Client: The target is an HPt domain-containing protein from Candidatus Marinimicrobia: MTEDYLNDPEFIIIRREYLDDLRAKAPENLASAQAGNFEPVRTFGHNLKGNGTSFGFQRISELGADIEKAAIEGAQDILLDRLPKLIEFLGEVTL

The starting nanobody is: QVQLVESGGGPVEAGGSLRLSCAASGRNLSRYAIAWFRQAPGKEREFLSVLIVIAGWPSIADSVKGRFTMSRDPAKITVYLQMNGLKPEDTAVYYCAAIDLRRWLGYDDADGYDDWGQGTQVTVSS

Consultant: All structures and outcomes here are computed predictions, with no experimental check.

Client: Numbering each chain sequentially, the first round makes binder edits A55S, R102S and L105N. A55 touches target Y5, R102 meets target I14 and salt-bridges to E17, and L105's backbone hydrogen-bonds to target N51.

Consultant: It is predicted to bind about as well, so the starting design remains the current lead. S55 keeps target Y5, S102 loses the salt bridge, and N105 hydrogen-bonds to target N47. Gains and losses may cancel.

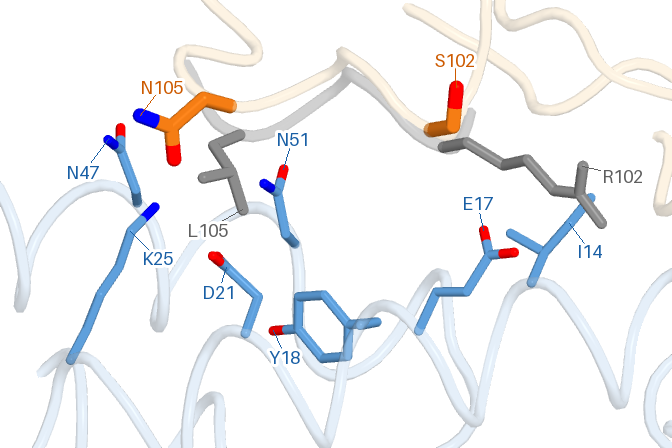
L105N and R102S near target E17, N47 and N51, with old side chains gray, new ones orange and target residues blue. The close-ups each come from a single predicted structure, whose polar contacts are dashed; the text follows the consensus of the predictions, so the two can differ.

Client: What about A55Y with G106Y? A55 rests on target Y5, and G106 grazes target N47.

Consultant: The pair is predicted to bind far worse. No reliable placement emerges, so crowding by the two rings is only a guess.

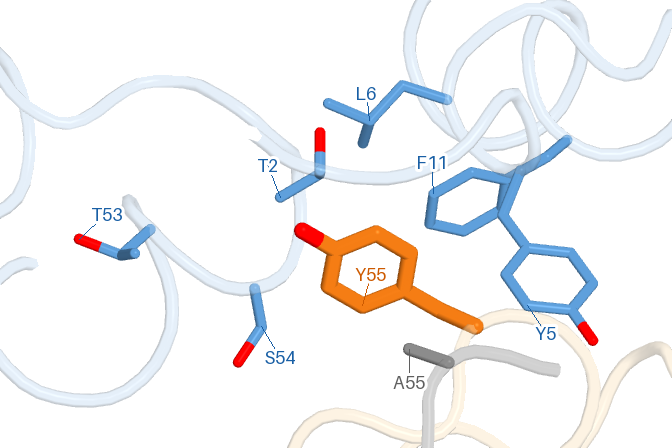
A55Y near target Y5 and F11.

Client: And A55Y, L105Y and Y107E? A55 and L105 contact target Y5 and N51, while Y107 lies against target H46 and G50.

Consultant: Predicted binding is far worse. Without a dependable structure, no single edit can be blamed.

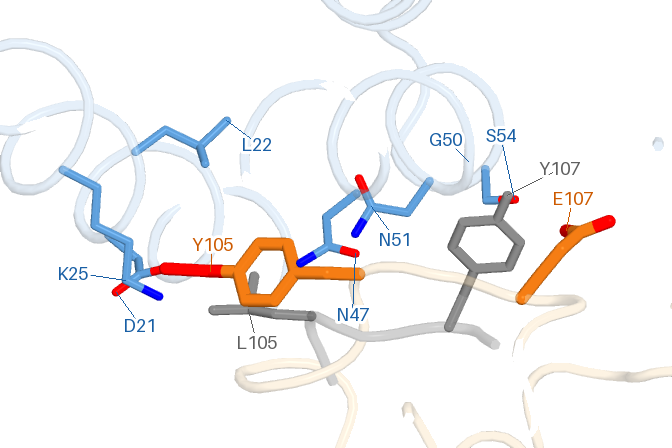
L105Y and Y107E near target N47, G50 and N51.

Client: Next come A55F, L101F and L105T. A55 meets target Y5, L101 target F11 and I14, and L105 target N51.

Consultant: This too is predicted to bind far worse, and its position on the target is too uncertain to explain why.

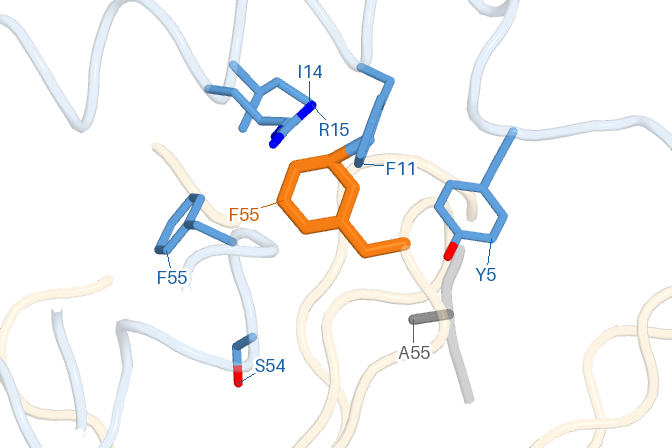
A55F near target Y5 and F11.

Client: How do Y107T and D108N fare? Y107 touches target H46 and G50, and D108 hydrogen-bonds to that histidine.

Consultant: They are predicted to bind far worse. No trustworthy complex forms, possibly because both supports at target H46 change at once.

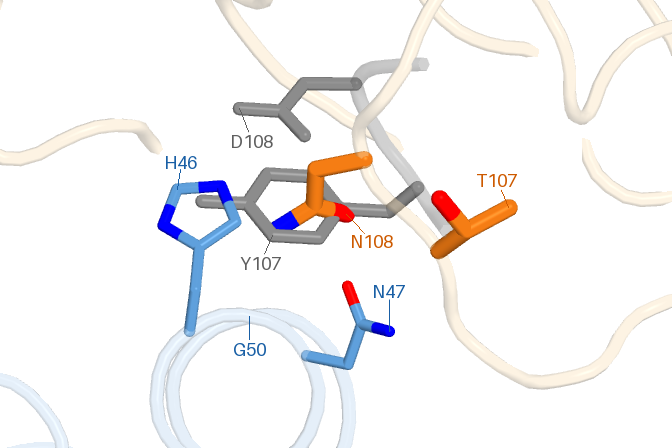
Y107T and D108N near target H46, N47 and G50.

Client: Then A55L, L105I and Y107M, replacing contacts with target Y5, N51, and H46 plus G50?

Consultant: That design is predicted to bind worse. All three replacements are hydrophobic, but their contacts are unresolved, leaving the cause open.

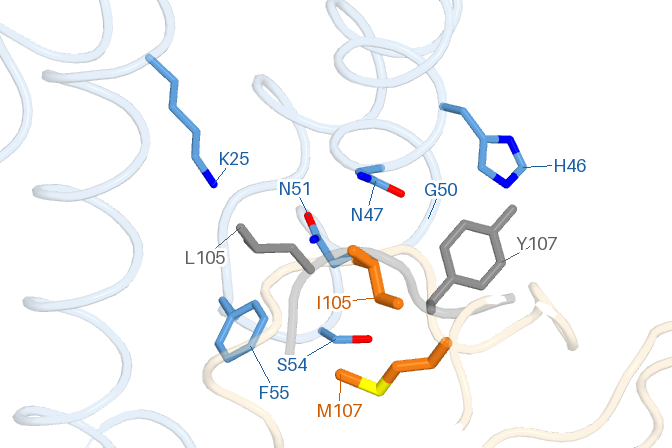
L105I and Y107M near target H46, G50 and N51.

Client: What does A55W do alone, where alanine touches target Y5?

Consultant: It is predicted to bind worse, although the tryptophan reaches target M1 as well as Y5. Extra contact with a possibly mobile chain end may not repay the cost of accommodating such bulk.

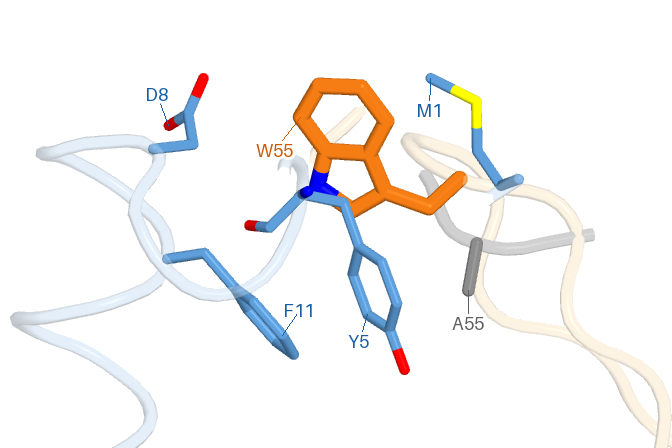
A55W near target M1 and Y5.

Client: And A55S with W104F? A55 sits on target Y5, and W104 on target N51 and F55.

Consultant: This is predicted to bind far better and becomes the current lead. S55 retains target Y5. F104 nestles among target E17, Y18, D21 and F55, its backbone hydrogen-bonding to N51, while binder G106 gains a backbone bond to target N47. The smaller ring probably seats the CDR3 loop better, though neither edit appears alone.

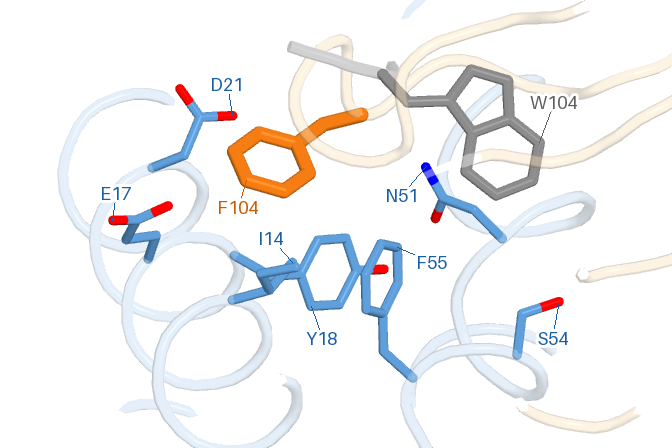
W104F among target E17, Y18, D21 and F55.

Client: The next round combines G106A, D109G and G112D. G106 has that backbone bond to target N47; the others have no lasting contact.

Consultant: Predicted binding is better, and all three enter the current lead. A106 keeps the bond and adds contact with target H46, while G109 and D112 still make no stable contact. The added methyl may help, but so may changes in loop shape.

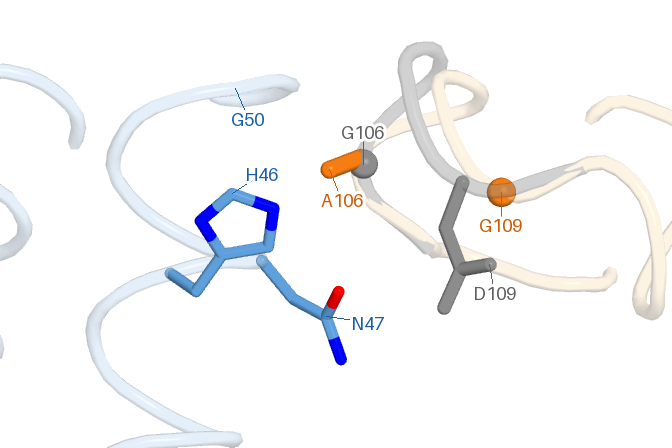
G106A and D109G, with target H46, N47 and G50.

Client: What of I52T and R102M? I52 brushes target S54, while R102 lies along target I14 and E17, salt-bridging to the latter.

Consultant: They are predicted to bind far worse. T52 hydrogen-bonds to target S54's backbone and M102 keeps both neighbors, but the binder shifts and its F104 leaves target E17 and Y18. Losing the charge pair may contribute, although the first round tolerates that in another setting.

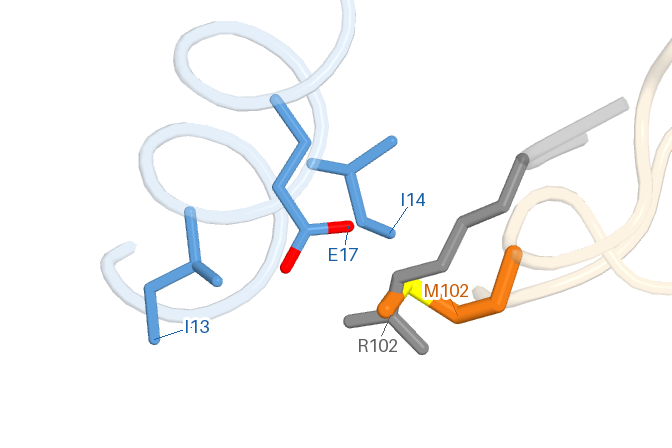
R102M near target I13, I14 and E17.

Client: How about I54T? The isoleucine fits against target Y5, D8 and F11.

Consultant: That one edit is predicted to bind far worse. Threonine only skims all three, suggesting that this largely aromatic patch needs more hydrophobic surface than it offers.

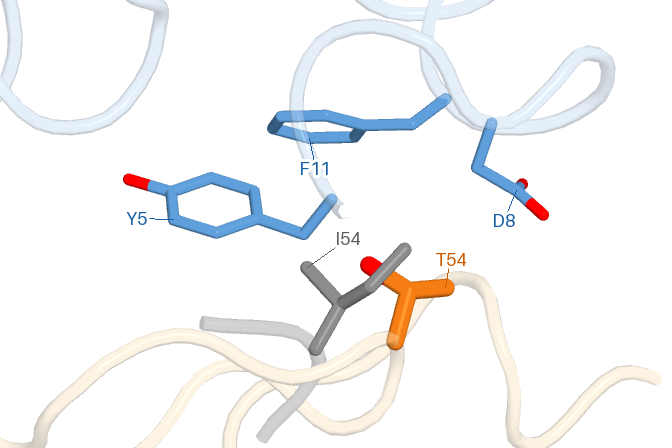
I54T near target Y5, D8 and F11.

Client: Consider R102K, F104G and A106P. R102 meets target I14 and E17, F104 fills the site around target Y18 and F55, and A106 contacts target H46 and N47.

Consultant: The trio is predicted to bind far worse. The binder moves, G104 has no stable contact, K102 and P106 only graze the target, and binder L105 loses its bond to target N51. Removing the ring while proline constrains the backbone probably unseats the loop.

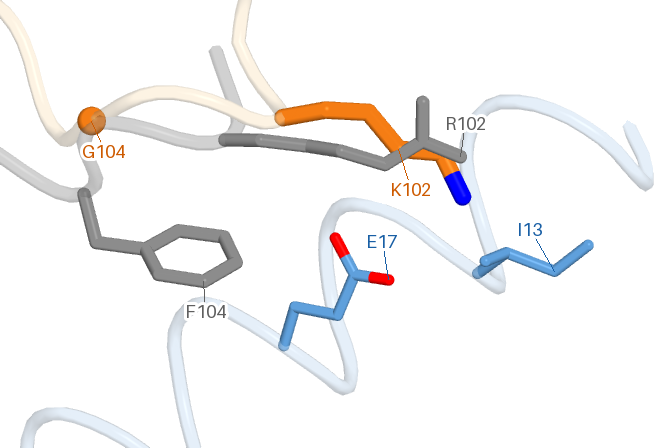
F104G and R102K near target I13 and E17, with the old binder overlaid on the new placement.

Client: And L101D? That leucine only lightly touches target F11 and F55.

Consultant: Binding is predicted to be far worse. D101 makes no lasting contact, and binder I54 loses target Y5. A charge is probably costly beside two phenylalanines, which cannot replace the water it would shed.

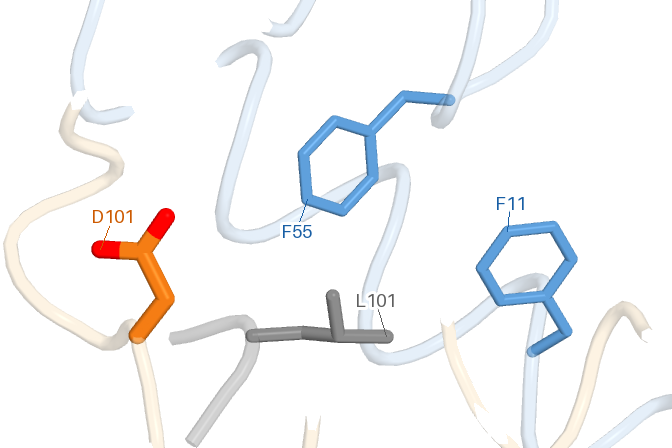
L101D near target F11 and F55.

Client: What happens with R31Y and D108S? R31 salt-bridges to target E10 and touches I14, and D108 hydrogen-bonds to target H46.

Consultant: The result is predicted to bind far worse. Y31 hydrogen-bonds to target D8 and spreads over E10, F11 and I14, but S108 disengages. The binder shifts, taking its F104 off target E17, Y18 and D21, and those losses seem to outweigh the gains.

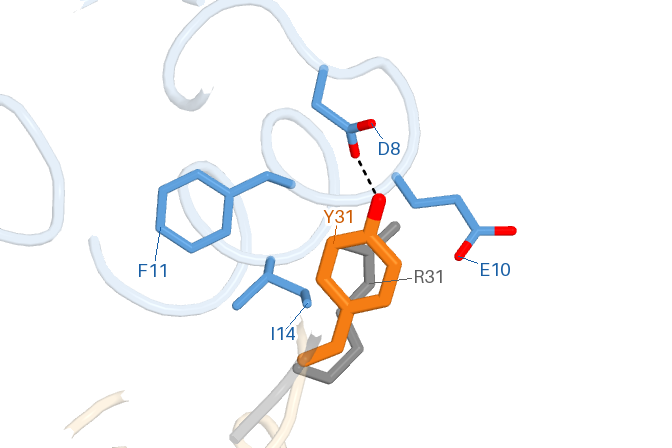
R31Y near target D8, E10, F11 and I14.

Client: Next is A106S, where alanine touches target H46 and bonds through its backbone to target N47.

Consultant: It is predicted to bind far worse. Serine keeps only a glancing contact with target N47, and binder F104 loses target E17 and Y18. The hydroxyl may fit poorly in a tight spot, disturbing the loop.

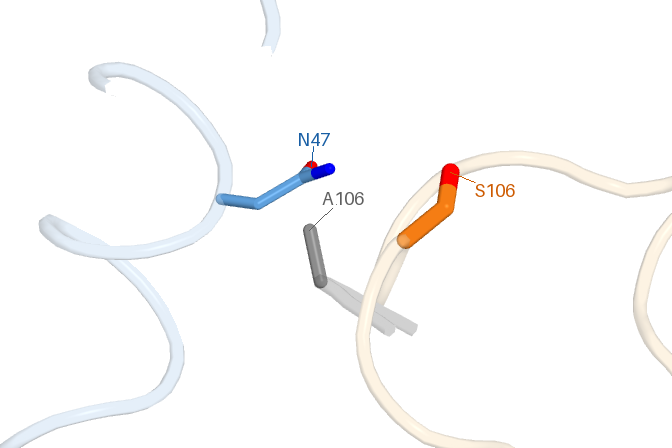
A106S near target N47, with the old binder overlaid on the new placement.

Client: How about L105K? The leucine's contact is a backbone hydrogen bond to target N51.

Consultant: This is predicted to bind better and joins the current lead. K105 keeps the bond, while binder Y107 gains contact with target N51 and S54, hydrogen-bonding to the serine. Lysine shows no salt bridge, so the benefit may be indirect, through loop position or general attraction to an acidic target.

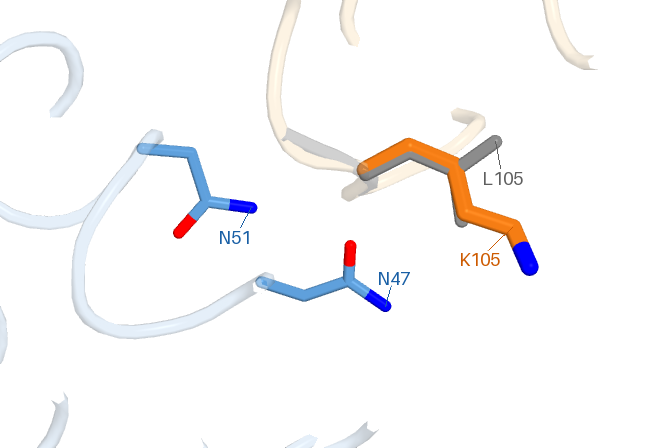
L105K near target N47 and N51.

Client: And I54A with Y107R? I54 covers target Y5, D8 and F11, and Y107 covers target G50, N51 and S54.

Consultant: Together they are predicted to bind far worse. A54 keeps only target F11, R107 only target G50, and the binder shifts. Both edits plausibly cost useful packing.

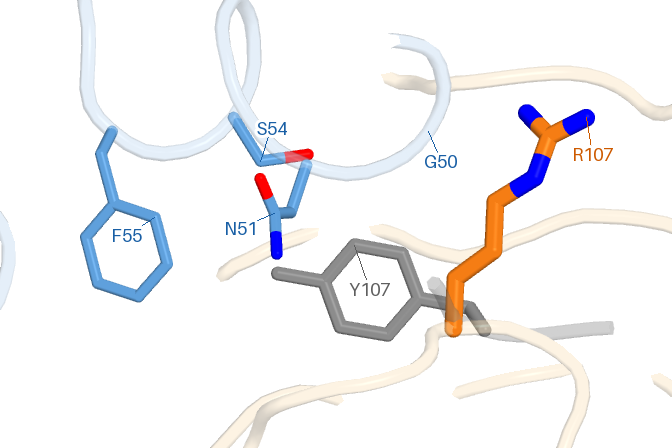
Y107R near target G50, N51 and S54.

Client: What about Y107P alone, replacing the ring on target G50, N51 and S54 and its hydrogen bond to that serine?

Consultant: Predicted binding is far worse. Proline touches only target G50, and the binder moves, pulling its F104 from target E17, Y18 and D21. The tyrosine likely helps brace the whole loop.

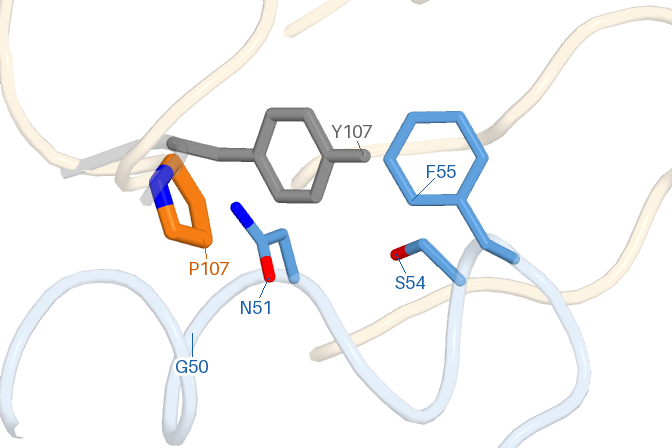
Y107P near target G50, N51 and S54.

Client: Which design comes out best overall?

Consultant: The current lead, carrying A55S, W104F, L105K, G106A, D109G and G112D, is predicted to bind far better than the start, with a confidently modelled interface: QVQLVESGGGPVEAGGSLRLSCAASGRNLSRYAIAWFRQAPGKEREFLSVLIVISGWPSIADSVKGRFTMSRDPAKITVYLQMNGLKPEDTAVYYCAAIDLRRFKAYDGADDYDDWGQGTQVTVSS

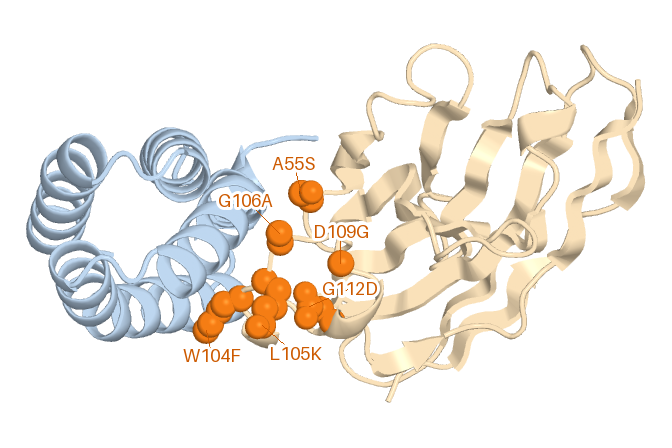
The final complex, with the target pale blue, the binder pale orange and changed side chains as orange spheres.

Client: So what does this target want from a binder?

Consultant: The predictions favor a precisely seated CDR3. On the binder, that means phenylalanine at 104 against target E17, Y18, D21 and F55, alanine at 106 beside target H46, and tyrosine at 107 across target G50, N51 and S54. Backbone bonds to target N47 and N51 hold the loop, and lysine does better than leucine at 105.

They also favor hydrophobic binder residues I54 and L101 by the target's aromatic rings, and a small residue at 55. Binder R31, R102 and D108 pair with target E10, E17 and H46, though no edit isolates them. They disfavor bulk at 55, polar replacements at 54, 101 or 106, proline at 107, and new contacts that come at the cost of displacing binder F104.